The surface covered by this binder is a largely helical patch on the toxin VapC from the TACK group of archaea. Leucines, isoleucines and valines give it a hydrophobic character, interspersed with acidic and basic side chains. The binder is a 63-residue miniprotein that meets the patch with three helices.

The target sequence is: MDKGSKKREVEVLDASSIGILLGKMREKAVELLEGMITLDLAVYELGNLIWKEFFLKEKISRSEALDRAGDLAKVLGLMNLEKLRKEEDVKGAMMLAADLGLTFYDASYLYIAKSRNAILITEDGELLEKAKEAGVRAISAEEYLRARKLPS

The starting binder is: DDDDDDDDDDAFFSFLAEGVATVLLTAAEDMRRRGANPRLIRRLLRILEASGFPEEVRAFLSQ

Modelled complex:
């Protein structure tokens, strides 16, 4: 049992906020992201961004895309990846999506944040506003860094 | 279908362009210099070794 320890705020990051923290903090992001929560969905969202750069925009080669996919796995492997597996969780996320007019993807991040009493970190302005309606604290990655007085 | 001018994505791609192995090694060096996070340092070294960077791990440990 913990005794006398101050409560540590728990953070949930969506794919957009992970990208921002990595870009702004670089090596300092390693300590920051370690143990923070995201969904395994972020693997697919960020992986699809790399795929678009390679296949649609032709900005990187196939070899670069494979290397970046491996790098994505290394970075997300530092985080606590959650999954929506239980019927109650999938239904809970769907209820938030229906009640707030969110995509199921955004509602899934919101659901996990609500379930963990966590602050939600996202760059999505609509999700920031809708989280308030669900009683979830939500801020941008930049606001999070400023509140902790961390260098960007 | 390509109004993707989101600065958020640019930050992510800029990070990936540097190379994550370099970033992880720099983080491990910084934490060791500060005497911080020995468990996380070990975890980073395991990731680096499994990812094909055993020489870099060996060099780190020899310092």
């Amino acid at each position: 049992m913990d005794k006398g320890s101050k409560k540590r705020e728990v953070e949930v990051l969506d794919a957009s906020s992970i990208g921002i923290l990595l870009g702004k903090m670089r090596e300092k992001a390693v300590e920051l992201l370690e143990g923070m929560i995201t969904l395994d969905l972020a693997v697919y969202e960020l992986g699809n961004l790399i795929w678009k750069e390679f296949f649609l925009k032709e900005k990187i080669s196939r070899s670069e895309a494979l290397d970046r996919a491996g790098d994505l796995a290394k970075v997300l492997g530092l985080m606590n990846l959650e999954k929506l597996r239980k019927e109650e969780d999938v239904k809970g996320a769907m209820m938030l999506a229906a009640d707030l007019g969110l995509t199921f993807y955004d509602a899934s991040y919101l659901y996990i944040a609500k379930s963990r009493n966590a602050i939600l970190i996202t760059e999505d302005g609509e999700l920031l506003e809708k989280a308030k309606e669900a009683g979830v604290r939500a801020i941008s990655a930049e606001e999070y860094l400023r509140a902790r007085k961390l260098p960007s | 279908d390509d109004d993707d001018d989101d600065d958020d994505d640019d930050a992510f791609f800029s990070f990936l362009a540097e190379g994550v192995a370099t970033v992880l090694l720099t983080a491990a060096e910084d934490m060791r210099r500060r005497g911080a996070n020995p468990r996380l340092i070990r975890r980073l070294l395991r990731i680096l070794e499994a990812s094909g960077f055993p020489e870099e791990v060996r060099a780190f440990l020899s310092q």

All structures and binding outcomes here are computed, and none has been measured. Each candidate is made by mutating the incumbent, the best design so far, and is then compared with it. Mutations are always in the binder, and the target's residues are identified as such.

The first candidate has glutamate in place of Asp8, leucine in place of Phe12 and methionine in place of Ala17, all in the first helix. Asp8 lies against target Ile20 and Glu123, Phe12 nestles among target Gly19, Leu22, Leu46, Ile50 and Leu72, and Ala17 grazes target Arg68. With these mutations, the binder is predicted to bind far worse. No reliable bound arrangement emerges. Losing the aromatic ring from a hydrophobic pocket is a plausible cause, but the three effects cannot be separated.

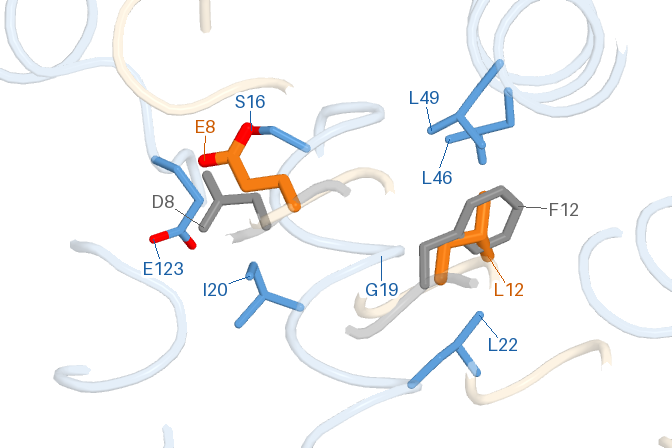
Leucine in place of Phe12 and glutamate in place of Asp8 near target Ile20, Leu22, Leu46 and Glu123, with old side chains gray, new ones orange and target residues blue. Here and below, any dashes link polar atoms that lie close in one sampled model; the text goes by what most predictions agree on, which may be fewer bonds.

Next come tyrosine in place of Phe15, glutamate in place of Arg39 and alanine in place of Ile47. Phe15 rests on target Leu22, Arg26 and Val75; in the third helix, Ile47 meets target Lys74, while Arg39 has no consistent partner. If tested, this candidate is expected to come out far behind the incumbent. Its placement is uncertain, though burying a hydroxyl or trimming the isoleucine could each be costly.

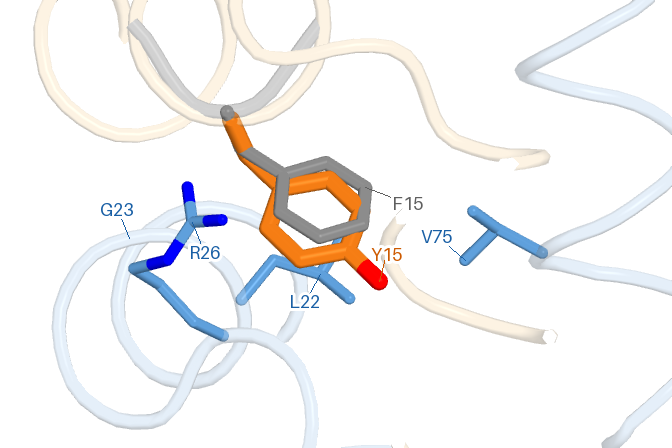
Tyrosine in place of Phe15, beside target Leu22, Gly23, Arg26 and Val75.

Another candidate combines leucine in place of Ala17, histidine in place of Ala27 and glutamate in place of Ser51, one in each helix. Ala17 brushes target Arg68, Ala27 sits against target Glu27 and Val30, and Ser51 touches target Lys74. I'd call the combination a heavy loser for predicted binding. It finds no dependable position on the target, perhaps because a small alanine's space cannot hold a larger side chain.

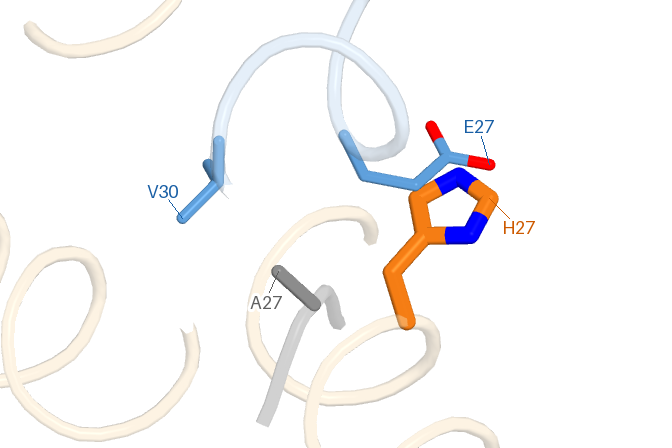
Histidine in place of Ala27, overlaid on the incumbent's bound position near target Glu27 and Val30.

Now consider tyrosine in place of Phe12 alone, at the ring surrounded by target Leu22, Leu46, Ile50 and Leu72. This variant probably binds far worse, according to the prediction, and its contacts cannot be assigned with confidence. The only addition is a hydroxyl, which suggests that the pocket lacks either the room or a hydrogen-bonding partner for it.

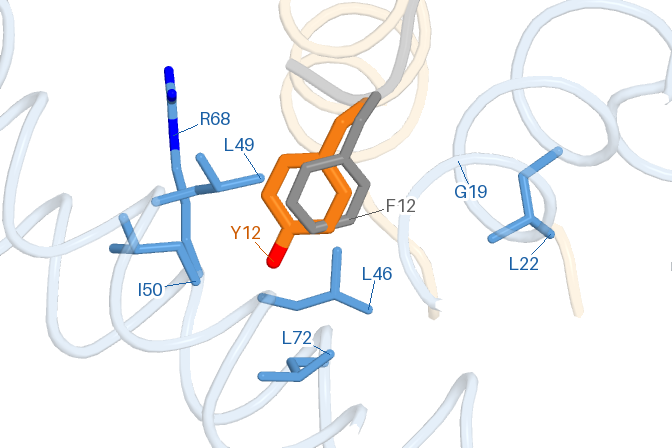
Tyrosine in place of Phe12, among target Leu22, Leu46, Ile50 and Leu72.

Aspartate in place of Glu18 shortens a first-helix side chain that forms a salt bridge with target Arg26. The mutation leaves the modelled hold on the target about as it was. Aspartate makes the same bridge, so the extra reach appears unnecessary. The starting design remains the incumbent.

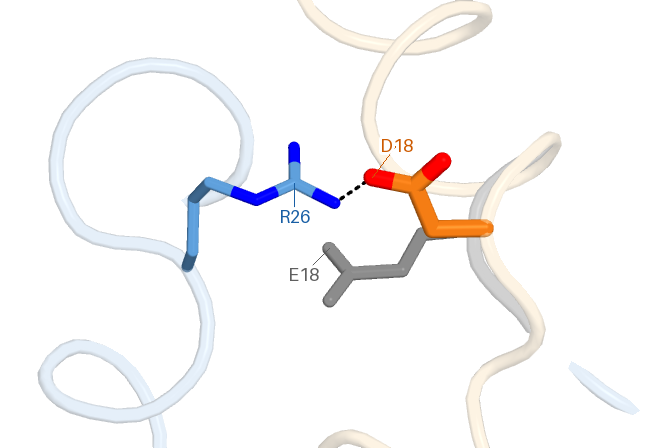
Aspartate in place of Glu18, beside target Arg26.

Tryptophan in place of Glu18 exchanges that same partner of target Arg26 for a large, neutral ring system. With tryptophan there, the binder is predicted to bind about the same. The new side chain lies against the arginine, so either packing compensates for the lost bridge or this position contributes little. Glu18 stays.

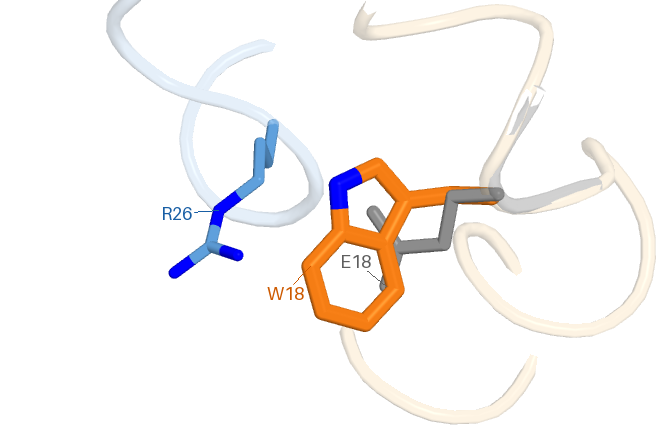
Tryptophan in place of Glu18, beside target Arg26.

The next candidate has histidine in place of Glu18 and, in the second helix, proline in place of Asp30 and leucine in place of Arg34. The old residues form salt bridges with target Arg26, Lys28 and Glu31, respectively, although the latter two binder residues also sit near like charges. If tested, it is predicted to trail the incumbent badly. No convincing complex forms. Proline lacks the backbone hydrogen that a helix needs, so distortion may add to the loss of charge pairing.

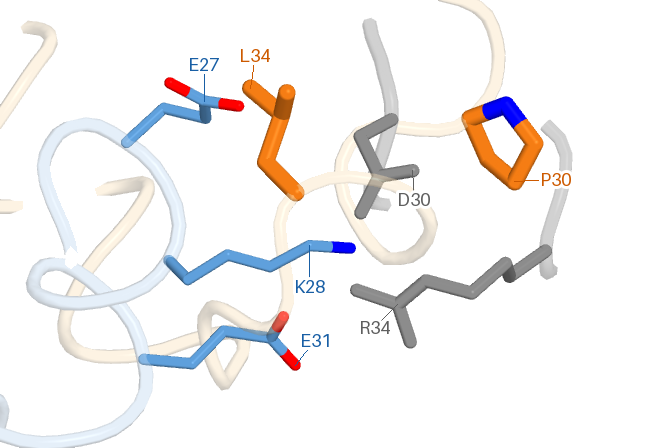
Proline in place of Asp30 and leucine in place of Arg34, overlaid on the incumbent's bound position near target Glu27, Lys28 and Glu31.

Proline in place of Asp8 alters an early position in the first helix, where the aspartate touches target Ile20 and lies against the similarly charged target Glu123. I'd call this mutation a winner for predicted binding. Proline contacts target Ser16 as well as those two residues. Elsewhere, binder Asp6 gains a salt bridge to target Lys24 while approaching the like charge of target Glu142, and binder Phe12 loses touch with target Gly19. Relief of repulsion at position 8 may explain the gain, and proline is generally easier to accommodate near a helix's beginning than within it. This candidate becomes the incumbent.

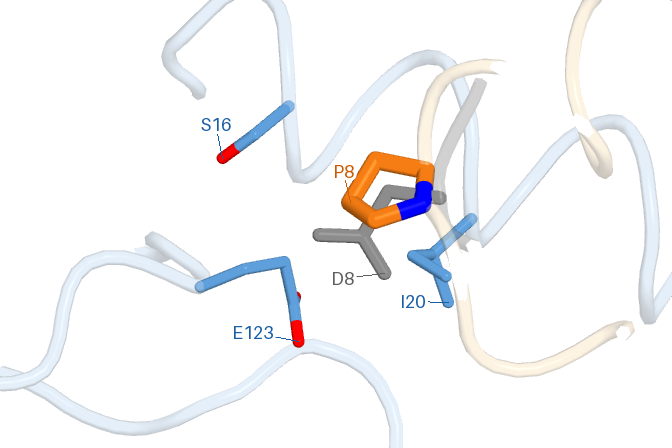
Proline in place of Asp8, beside target Ser16, Ile20 and Glu123.

Onto that design go methionine in place of Asp6, leucine in place of Ala27 and arginine in place of Leu40. Asp6 reaches target Lys24 from a loop, Ala27 adjoins target Glu27 and Val30, and Leu40, in the third helix, covers target Glu31 and Glu34. Together the mutations leave the computed hold much looser. Without a trustworthy bound structure, the lost bridge, crowding at position 27 and poorer packing at position 40 all remain possible causes.

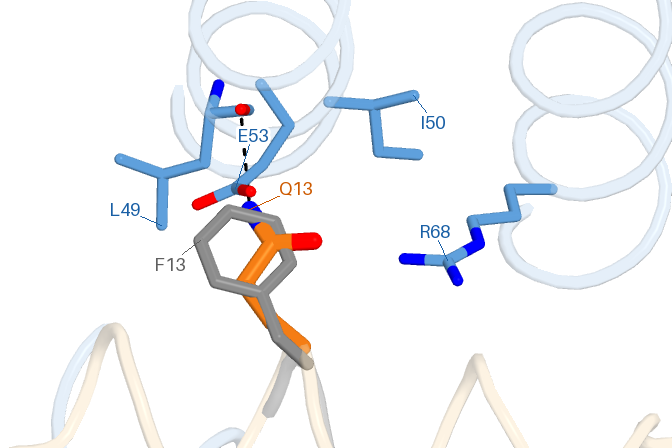
Glutamine in place of Phe13, a separate candidate, near target Leu49, Ile50, Glu53 and Arg68.

Just before that triple mutant in the order of testing, and on the same incumbent, comes glutamine in place of Phe13, a first-helix ring lying on target Leu49, Ile50 and Glu53. This variant is predicted to bind about equally well. Glutamine hydrogen-bonds to the backbone of target Leu49 and still touches target Glu53. Binder Phe12 gains contact with target Leu49, while binder Ser14 loses a backbone hydrogen bond to target Arg26, so the changes may cancel. Neither this candidate nor the triple mutant with arginine in place of Leu40 is carried forward.

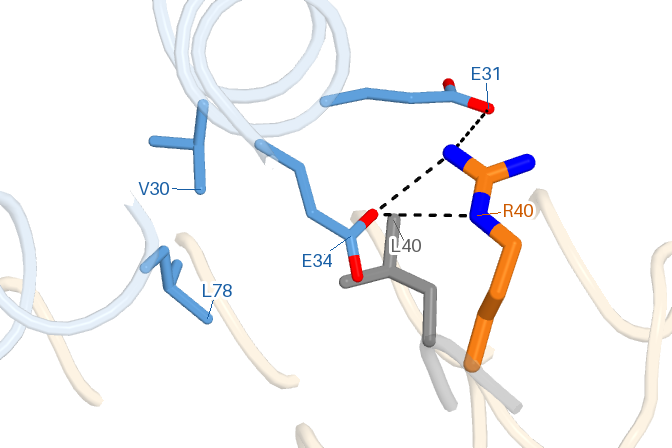
Arginine in place of Leu40, near target Val30, Glu31, Glu34 and Leu78.

Another candidate has histidine in place of Arg34, tyrosine in place of Leu44 and leucine in place of Phe53. Arg34 pairs with target Glu31, Leu44 meets target Val30 and Leu78 from the third helix, and the loop residue Phe53 has no lasting contact with the target. With all three in place, the binder is expected to bind far worse. Its docking is unresolved; a broken salt bridge, an oversized ring or a disturbed binder core could be responsible.

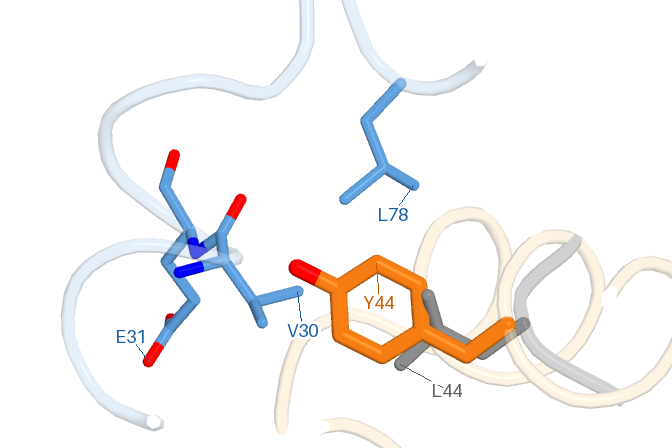
Tyrosine in place of Leu44, overlaid on the incumbent's bound position near target Val30, Glu31 and Leu78.

Alanine in place of Leu24 trims a second-helix residue that only skims target Val30 and Leu78. If tested, this candidate is expected to fall far behind the incumbent. It has no reliable placement, and the leucine's faint contacts do not explain so large a loss. Its bulk may support the binder's helices or fill space at the interface.

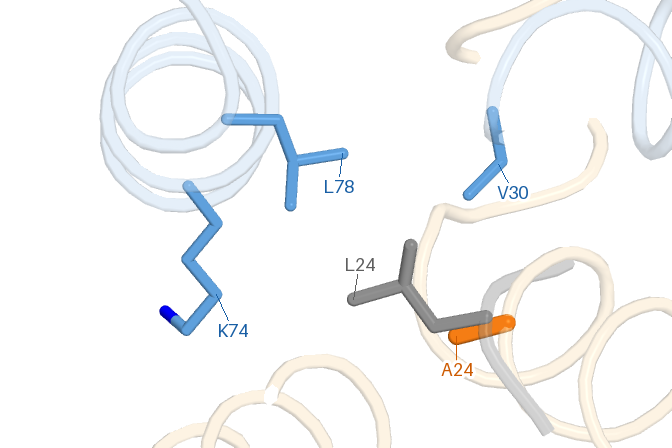
Alanine in place of Leu24, near target Val30, Lys74 and Leu78.

Next are glutamine in place of Phe15, valine in place of Leu24 and methionine in place of Arg43. Phe15 covers target Leu22, Arg26 and Val75, and Leu24 grazes target Val30 and Leu78. Arg43, in the third helix, bridges to target Glu34 and hydrogen-bonds to the backbone of target Gly77 and Leu78. I'd call this set a loser by a wide margin for predicted binding. The complex is too uncertain to interpret, though reduced hydrophobic bulk at positions 15 and 24 is a reasonable suspect.

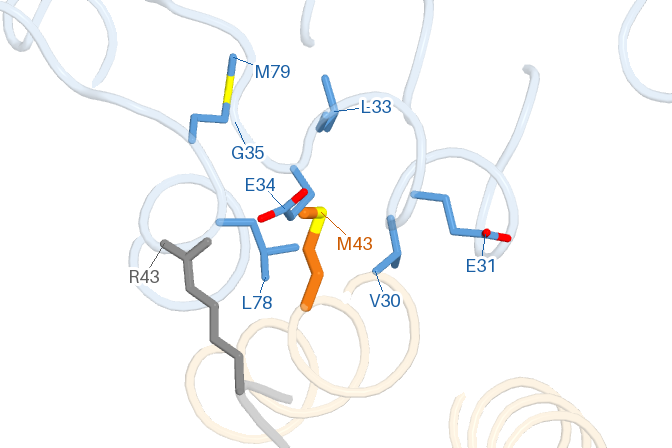
Methionine in place of Arg43, overlaid on the incumbent's bound position near target Val30, Glu34 and Leu78.

Phenylalanine in place of Leu24 puts an aromatic ring where leucine just reaches target Val30 and Leu78. This variant probably binds better, judging by the prediction. The ring settles against target Val30, Lys74 and Leu78, while binder Ser51 loses contact with that lysine. Together with the alanine result, this suggests a hydrophobic space that leucine only partly fills. Phe24 joins Pro8 in the incumbent.

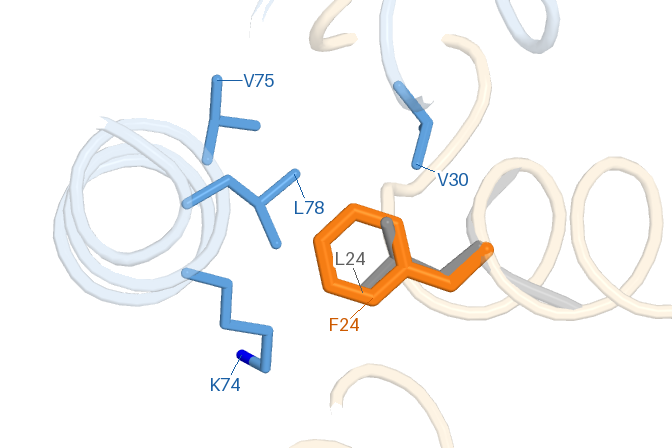
Phenylalanine in place of Leu24, among target Val30, Lys74, Val75 and Leu78.

Glutamine in place of Arg43 removes the charge from a residue that pairs with target Glu34, hydrogen-bonds to the backbone of target Gly77 and leans on target Leu78. It leaves the predicted hold roughly unchanged. Glutamine makes only glancing contact with those residues, and binder Ser51 regains target Lys74. The arginine's polar bonds may offer little net benefit, as often happens where water competes.

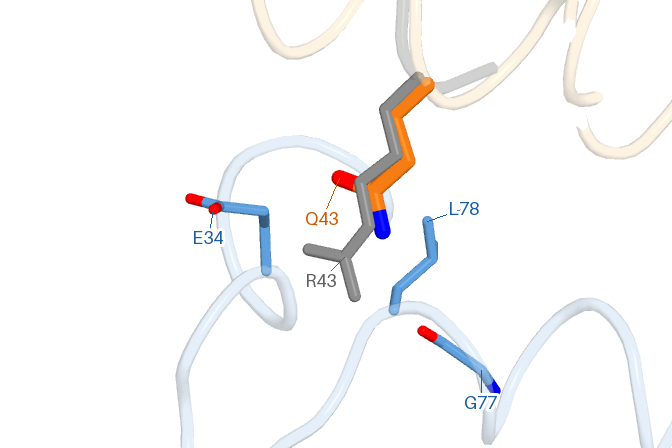
Glutamine in place of Arg43, near target Glu34, Gly77 and Leu78.

Lysine in place of Arg43 keeps a positive charge beside target Glu34, Gly77 and Leu78. With lysine there, the modelled binder plausibly binds the same. It retains only the salt bridge; binder Ser51 regains target Lys74, and binder Leu44 loses target Leu78. The position again appears tolerant, and Arg43 stays.

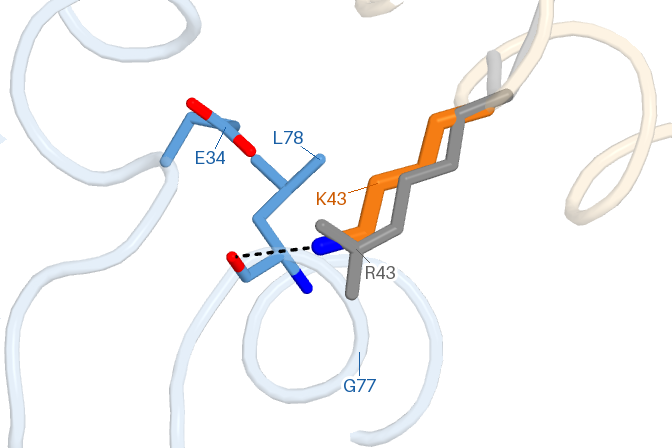
Lysine in place of Arg43, near target Glu34, Gly77 and Leu78.

Tyrosine in place of Val23 enlarges a second-helix residue that rests on target Glu27. If tested, it is expected to come out level with the incumbent. Tyrosine keeps that contact and adds packing and a hydrogen bond with target Arg26. The cost of taking polar groups out of water may offset these additions. Val23 is retained.

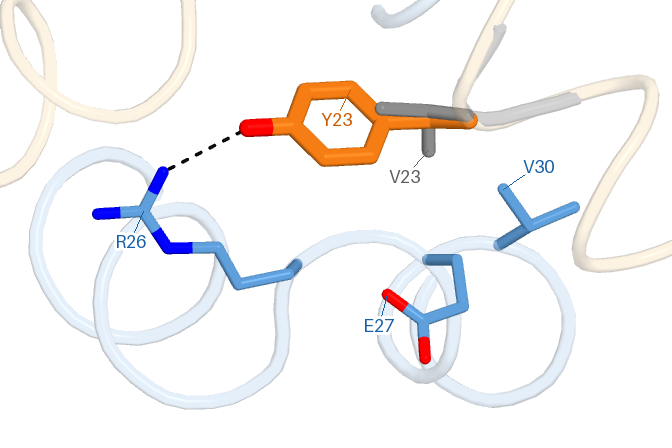
Tyrosine in place of Val23, near target Arg26, Glu27 and Val30.

Another candidate combines glutamine in place of Ala11, glutamine in place of Phe13 and arginine in place of Thr26. Ala11 touches target Ile20, Phe13 lies on target Leu49 and Glu53, and Thr26, in the second helix, meets target Glu27. I'd call the combination a winner for predicted binding. Gln11 reaches target Gly23 as well as Ile20, Gln13 hydrogen-bonds to the backbone of target Leu49, and the new arginine forms a salt bridge with target Glu27. Binder Ser51 also recovers target Lys74. Gln13 alone is neutral in an earlier incumbent, which hints at a role for the other two, but neither is isolated. All three are carried forward.

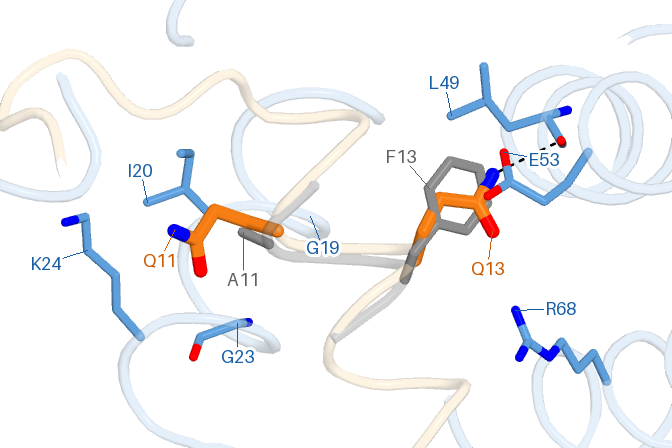
Glutamine in place of both Phe13 and Ala11, near target Ile20, Gly23, Leu49 and Glu53.

The best design overall thus carries Pro8, Gln11, Gln13, Phe24 and Arg26. It has a confidently modelled interface and is predicted to bind far better than the starting binder.

Its sequence is: DDDDDDDPDDQFQSFLAEGVATVFLRAAEDMRRRGANPRLIRRLLRILEASGFPEEVRAFLSQ

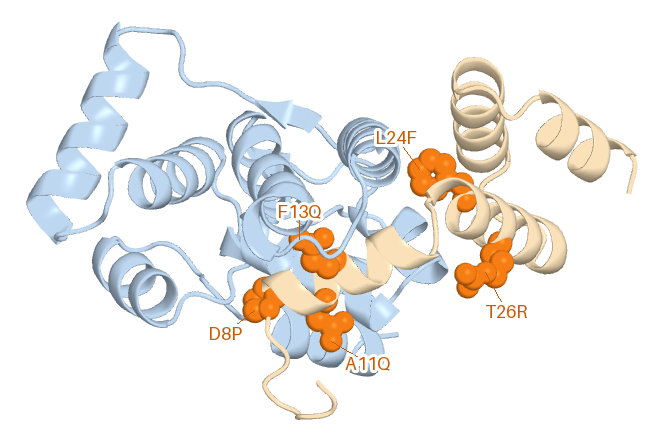
The whole final complex, with the target pale blue, the binder pale orange and side chains that differ from the start as orange spheres.

For this target, the predictions favor hydrophobic anchors. Binder position 12 suits phenylalanine, in the pocket lined by target Leu22, Leu46, Ile50 and Leu72, and position 24 suits a large ring against target Val30, Lys74 and Leu78. Phe15, Ala27, Leu40 and Leu44 also look worth keeping, though the evidence comes only from combined mutations.

Around those anchors, the predictions favor proline over aspartate at binder position 8, beside target Glu123, and, as a set, glutamines at 11 and 13 with an arginine at 26 facing target Glu27. Binder positions 18, 23 and 43 accept the single substitutions tried without predicted gain. The clearest things to avoid are a hydroxyl on the ring at 12 and a small side chain at 24; more tentatively, avoid bulk at 27 and proline within the second helix.